Researcher: The target is an N-acetyltransferase from Uruburuella, possibly just one domain of it. Its sequence is: MRNIQHQPEQHRFALMKDDEEIGYIEYRQNNGGWEITETRIMPDFRGQSLARLLVDHVISEADRQGLAISASCDYAEEVLARSGRG

The starting binder is a nanobody, numbered sequentially rather than by an antibody scheme: QVQLQESGGGLVQPGGSLRLSCAASGRTLSDDDVSWFRQAPGKEREFVATAHAYLDYTFYADSVQGRFTVSRDNAKNTVYLQMNSLKPEDTAVYYCAIEEDTGYVPGNYYWGQGTQVTVSS

Folding the sequences together gives this model.
């Protein structure tokens, strides 16, 4: 089973395949929201559009909580710009 | 060679609904993320929504959240954009697109031809 687990005490979202973590986003918490600092998909799982899925999920979760979203990692910054958020 | 074809556009009154279709040839969409964009006259093309293949996850621009729904029918190799509560500001040419996954940088899009949506009295 694949899912995305939010680990709020670690400021992190983990993409899971069964019990294996195959990717993650790390963020920094600040006044007013989250800043994505790293987006990573493990090499064996690249080519499946999973990095974009992770970023989209984090954006949606921030919106649901009324939090601002920004990014300092190159990948997430570009995704935010393409989505009109950057 | 991938070819994407949008359909379902037209003229509709404010508050009305339309469903757009994105059909693909030369590629099976079941493993692809399919995004919708729109471009109004004199404006830049803007993101509307994505139907992710993984987990059937969907993502929407703020301006359409709650009004638009993306879905897919893998048996027909087609993705849909259901547009409800349409407003004049939704008037645009709507495009579907597939993004190449590069792993580290968002890739280029493969674009469809576009379908016109006009919301007017």
């Amino acid at each position: 089973m694949r899912n995305i687990q939010h680990q709020p005490e670690q400021h992190r979202f983990a993409l899971m395949k069964d019990d294996e973590e195959i990717g993650y986003i790390e963020y920094r918490q600040n006044n007013g929201g989250w800043e994505i600092t790293e987006t990573r998909i493990m090499p064996d799982f690249r080519g499946q559009s999973l990095a974009r899925l992770l970023v989209d999920h984090v954006i949606s979760e921030a919106d649901r909580q009324g939090l601002a979203i920004s990014a300092s990692c190159d990948y997430a910054e570009e995704v935010l710009a393409r989505s009109g958020r950057g | 060679q991938v070819q994407l074809q949008e359909s379902g556009g037209g003229l509709v009154q404010p508050g009305g609904s339309l469903r757009l279709s994105c059909a693909a040839s030369g590629r099976t969409l079941s493993d692809d993320d399919v995004s919708w964009f729109r471009q109004a006259p004199g404006k830049e093309r803007e993101f509307v929504a994505t139907a992710h293949a993984y987990l059937d996850y969907t993502f929407y621009a703020d301006s359409v959240q709650g009004r638009f729904t993306v879905s897919r029918d893998n048996a027909k190799n087609t993705v849909y954009l259901q547009m409800n509560s349409l407003k004049p500001e939704d008037t645009a040419v709507y495009y579907c697109a597939i993004e190449e996954d590069t792993g580290y940088v968002p890739g280029n899009y493969y674009w469809g031809q576009g379908t016109q949506v006009t919301v007017s009295s």

Where does it sit?

Modeller: On a target helix bearing R52, L53 and D56, the preceding loop from R46 to S49, a strand near R2 and another helix bearing R82. The binder's CDR2 covers the first helix and the strand, while CDR3 reaches the loop and both helical arginines. All structures and binding effects here are computed, not measured.

Researcher: The first trial changes the binder's Y to W at position 57, E to R at 99 and D to E at 101. Is that worth pursuing?

Modeller: No, predicted binding is far worse, with no reliable placement. Y57 hydrogen-bonded to target S60, E99 formed salt bridges with target R52 and R82, and D101 bonded to the loop backbone. Arginine facing arginines plausibly repels, but any of the replacements could contribute.

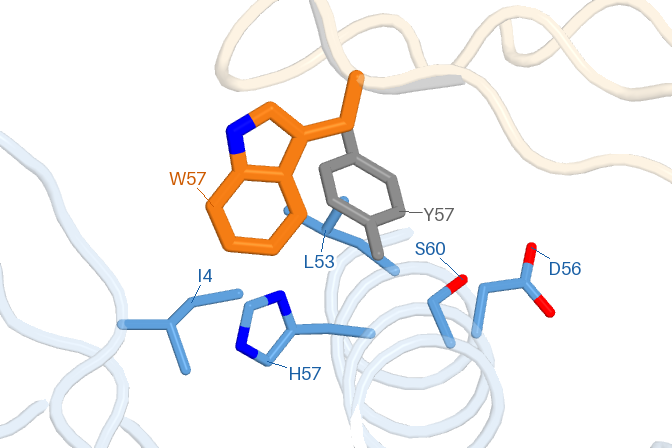
Y to W at 57, overlaid on the earlier pose near target L53, D56, H57 and S60, with the old side chain gray, the new orange and target residues blue. Only one of the repeated predictions is pictured each time, with dashes for its possible hydrogen bonds; the text counts only contacts that most of the models share.

Researcher: Do T to W at position 50, F to K at 59 and G to L at 107 tend to improve or spoil binding?

Modeller: They are predicted to spoil it badly, leaving the pose uncertain. F59 rested against target D56 and I59, T50 grazed target R52 and D56, and G107's backbone bonded to target R82. Added bulk or the lost ring might be responsible.

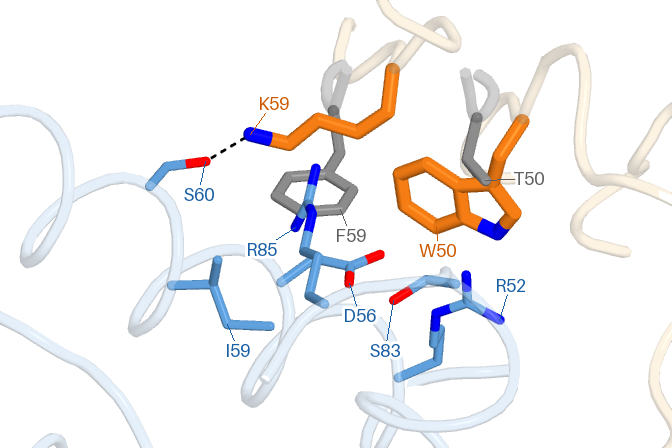
F to K at 59 and T to W at 50, near target R52, D56 and I59.

Researcher: Estimate the effect of F to G at position 59 with D to G at 101.

Modeller: It likely impairs binding, and no dependable pose emerges. Glycine offers neither F59's surface against target I59 nor D101's carboxylate for the backbone of target Q48 and S49.

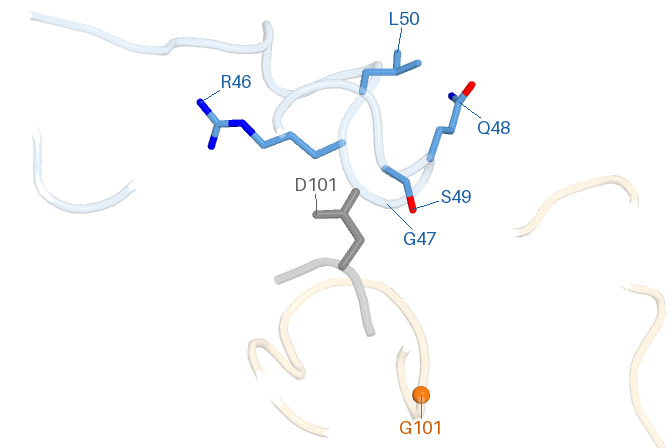
D to G at 101, overlaid on the earlier pose near target G47, Q48 and S49.

Researcher: Suppose we swap V to M at position 105 and Y to Q at 109. An upgrade?

Modeller: More of a wash, as predicted. V105 only brushed target Y75, while Y109 bonded to target R52 and lay against R82. Neither new residue keeps a steady contact, though new contacts from binder F47, F59 and Y60 may compensate. The starting design remains the current lead.

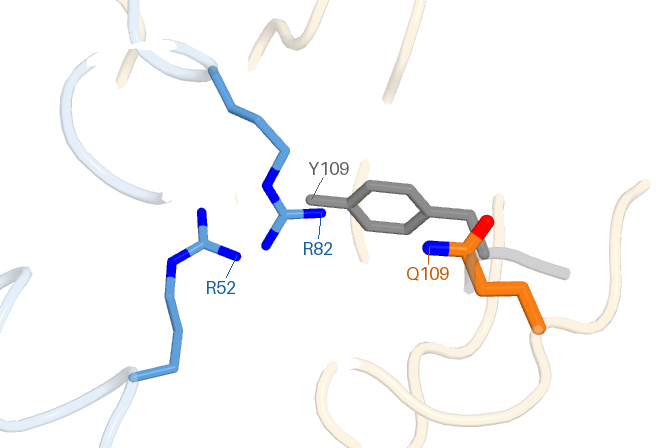
Y to Q at 109, near target R52 and R82.

Researcher: Is Y to K at position 54, with G to Q at 107 and Y to H at 109, worth pursuing?

Modeller: No, modelled binding is much worse, and the pose is unresolved. Y54 lay among target R2, L15, L50 and L53. Lysine seems ill suited to leucines beside a positive charge, although the CDR3 replacements also alter residues that bonded to target R82 and R52.

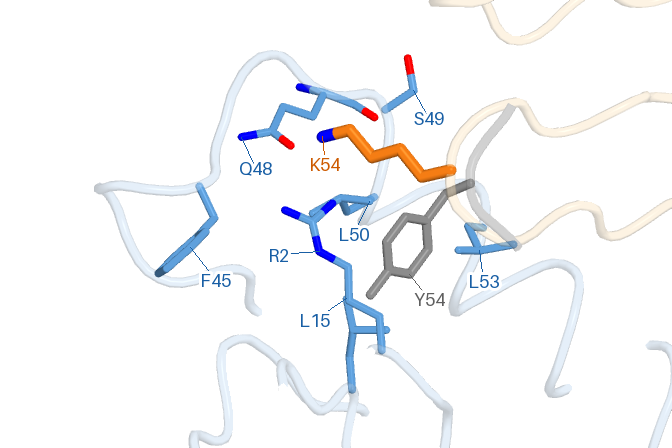
Y to K at 54, overlaid on the earlier pose near target R2, L15, L50 and L53.

Researcher: Do D to N at position 33 and T to E at 102 improve or spoil binding?

Modeller: They are predicted to improve it greatly, and this becomes the current lead. Their own contacts don't explain it: position 33, in CDR1, skims target S49 before and after, and 102 has no steady partner. Elsewhere, binder T50 gains a hydrogen bond to target R52, and binder D62 loses both an unfavorable approach to target D63 and a salt bridge with R85.

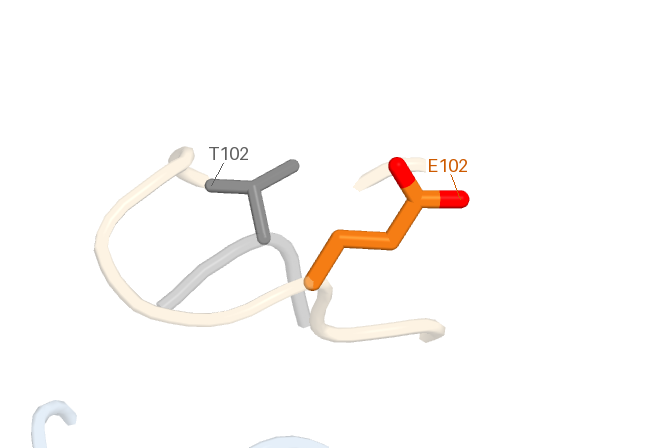
T to E at 102, with no target residue close enough to draw.

Researcher: Estimate N to F at position 33, Y to W at 57 and V to F at 105.

Modeller: They likely impair binding severely, with no trustworthy pose. N33 and V105 had little or no target contact, while Y57 lay along the helix. Tryptophan lacks the hydroxyl that can bond to target S60, but both trials containing it include other replacements, so its role is uncertain.

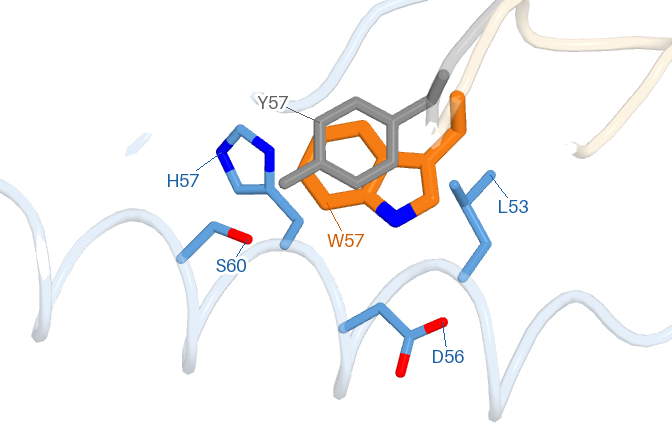
Y to W at 57, overlaid on the earlier pose near target L53, D56, H57 and S60.

Researcher: Would Y to A at position 57 with Y to K at 109 be an upgrade?

Modeller: No, a predicted downgrade. Y57 covered target L53, D56 and H57 and bonded to S60, whereas alanine just brushes L53. K109 loses the tyrosine's bond to target R82. Since replacing Y109 was tolerated earlier, I suspect 57 more, though lysine near arginines could also hurt.

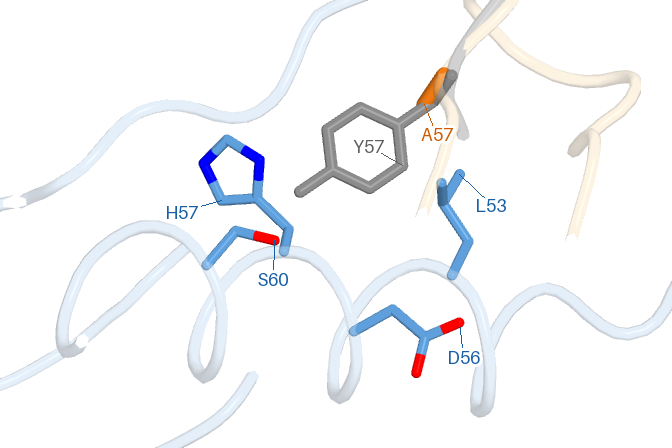
Y to A at 57, near target L53, D56, H57 and S60.

Researcher: Is H to Y at position 52, with E to D at 99 and G to F at 103, worth pursuing?

Modeller: Yes, it is predicted to bind better and becomes the current lead. Y52 keeps histidine's contact with target L53 and bond to D56, and adds a hydrogen bond to target R52. D99 forms salt bridges with target R52 and R82, where E99 had just R52. F103 meets target A51 and Y75, where glycine had no steady contact. Each could help.

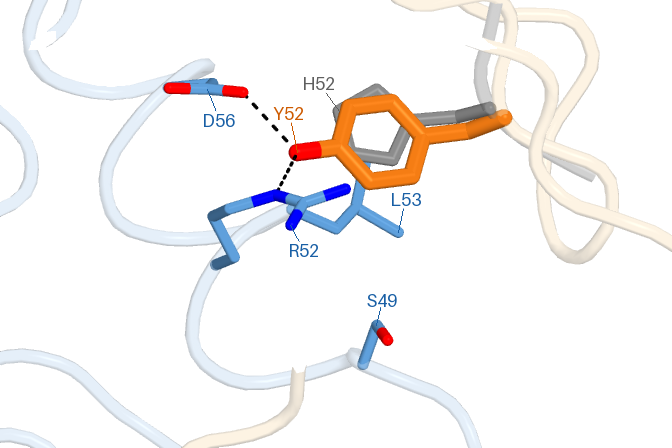
H to Y at 52, near target R52, L53 and D56.

Researcher: Does S to Q at position 35 improve or spoil binding?

Modeller: It is predicted to spoil it badly. Both versions of this CDR1 residue only graze target R52 and R82, but binder D99 loses its salt bridge to R82, and D101 its backbone bond to R52. The longer side chain may disturb that charged cluster.

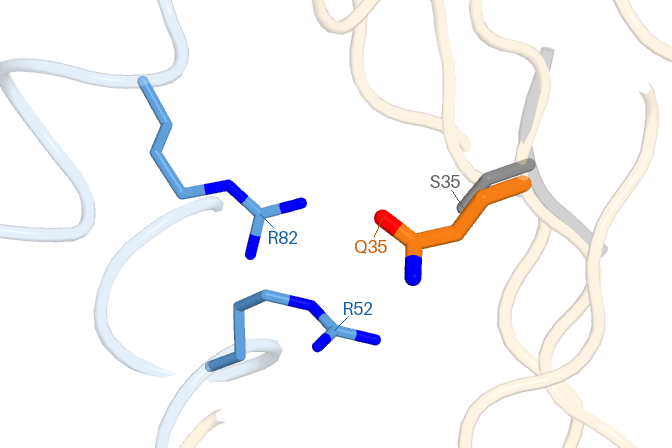
S to Q at 35, near target R52 and R82.

Researcher: Estimate L to Y at position 55.

Modeller: It likely impairs binding severely, leaving no credible pose. L55 nestled against target R2, I4 and L53. As this replacement comes alone, I infer that the spot suits a compact hydrophobic side chain better than a long ring with a polar tip.

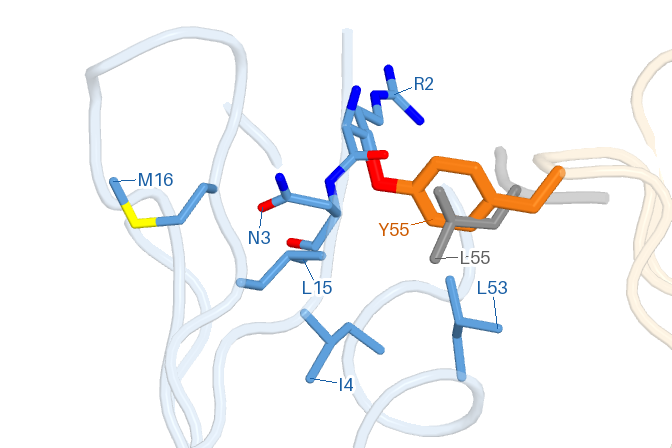
L to Y at 55, near target R2, I4 and L53.

Researcher: Suppose we swap Y to D at position 54 and E to T at 102. An upgrade?

Modeller: No, a large predicted downgrade. D54 gains a salt bridge with target R2 but gives up the ring's contacts with L15, I22, L50 and L53. In the current lead, E102 bonds to the backbone of target G47 and S49, while threonine only grazes G47. The new salt bridge apparently cannot offset the losses.

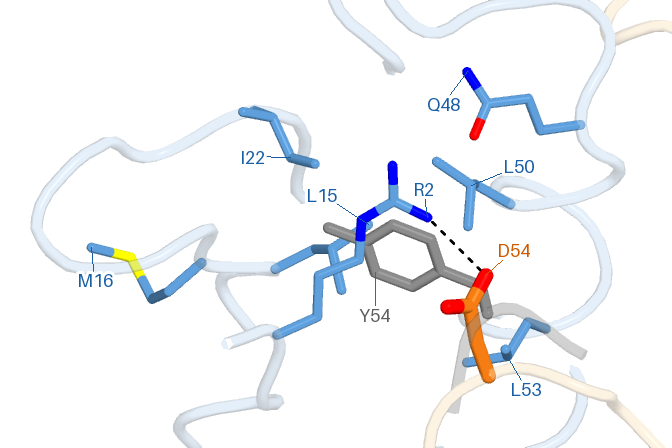
Y to D at 54, near target R2, L15, I22, L50 and L53.

Researcher: Are D to E at position 99, D to N at 101 and E to R at 102 worth pursuing?

Modeller: No, predicted binding is far worse, with no settled pose. These residues engaged target R52, R82 and the loop backbone. E99 was workable in earlier leads, so I suspect the loss of negative charge at 101 and 102 on this arginine-rich surface.

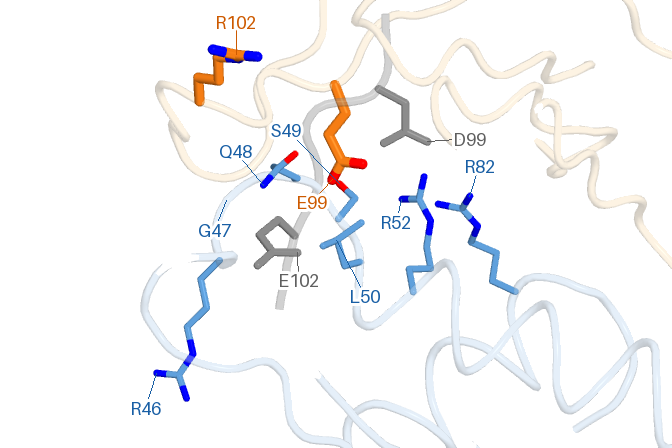
E to R at 102 and D to E at 99, overlaid on the earlier pose near target G47, S49, R52 and R82.

Researcher: Does Y to Q at position 52 improve or spoil binding?

Modeller: It is predicted to spoil it badly, and the placement becomes unreliable. Y52 bonded to target R52 and D56 while lying against L53. Glutamine can also hydrogen-bond, but both histidine and tyrosine held a pose, suggesting that a ring matters here.

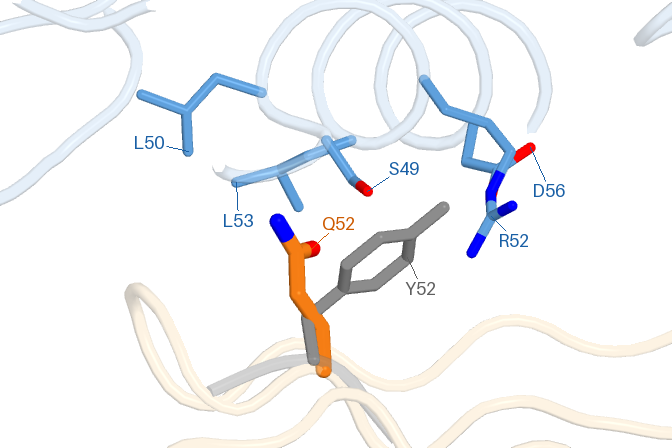
Y to Q at 52, near target R52, L53 and D56.

Researcher: Estimate E to D at position 102.

Modeller: It likely improves binding, and this becomes the current lead. Aspartate keeps the bonds to the backbone of target G47 and S49 and adds Q48. Binder D101 trades its backbone bond to target R52 for a salt bridge, though Y54 and Y57 lose contact with target L53. The charge is unchanged, so the shorter side chain probably fits the loop better.

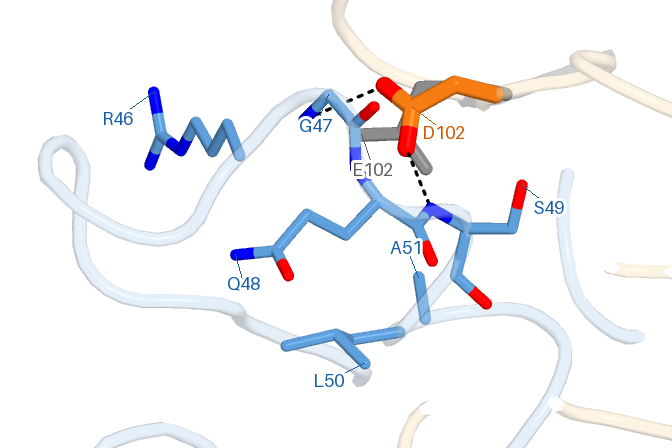
E to D at 102, near target G47, Q48 and S49.

Researcher: Would Y to F at position 54, T to E at 58 and F to G at 103 be an upgrade?

Modeller: No, a predicted downgrade. F54 keeps tyrosine's contacts and adds target L15, K17 and L53, while 58 has no steady contact either way. G103 loses most of the ring's contact with target Y75, and binder D102 and V105 lose loop contacts. That points toward 103, though nothing isolates it.

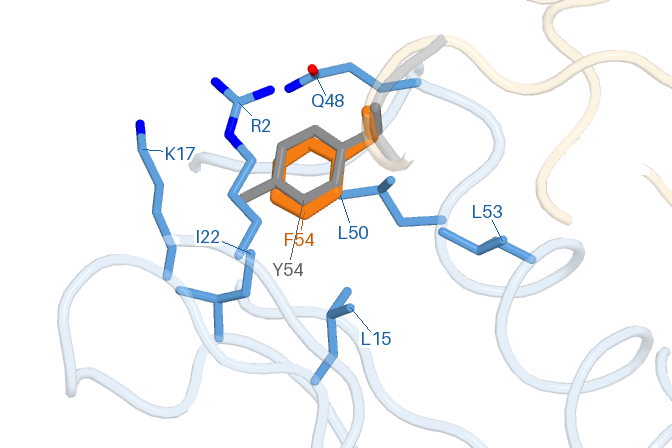
Y to F at 54, near target R2, L15, I22, L50 and L53.

Researcher: Which design is best overall?

Modeller: The one carrying D to N at position 33, H to Y at 52, E to D at 99, T to D at 102 and G to F at 103. It is predicted to bind far better than the start, with a confidently modelled interface: QVQLQESGGGLVQPGGSLRLSCAASGRTLSDDNVSWFRQAPGKEREFVATAYAYLDYTFYADSVQGRFTVSRDNAKNTVYLQMNSLKPEDTAVYYCAIDEDDFYVPGNYYWGQGTQVTVSS

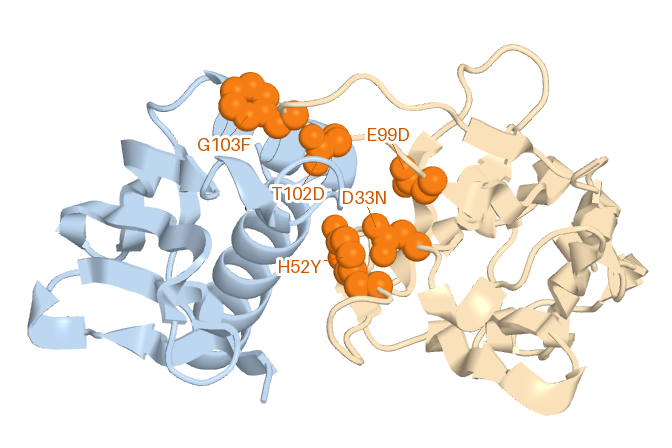
The final complex, with the target pale blue, the binder pale orange and side chains that differ from the start as orange spheres.

Researcher: What does this target want from a binder?

Modeller: The predictions favor a largely aromatic CDR2: Y52 bonding to target R52 and D56, a ring at 54 against target I22 and L50, compact L55 by target I4, and Y57 and F59 along the helix. In CDR3 they favor aspartates at 99 and 101 for target R52, another at 102 for the loop backbone, and probably a ring at 103 against target Y75. N33, which ends up bonded to target S49, belongs to the favored set too.

They disfavor enlarging S35 or L55 and losing the ring at 52. Less certainly, since those replacements came in groups, they argue against stripping other CDR2 rings or placing positive charges near the target's arginines.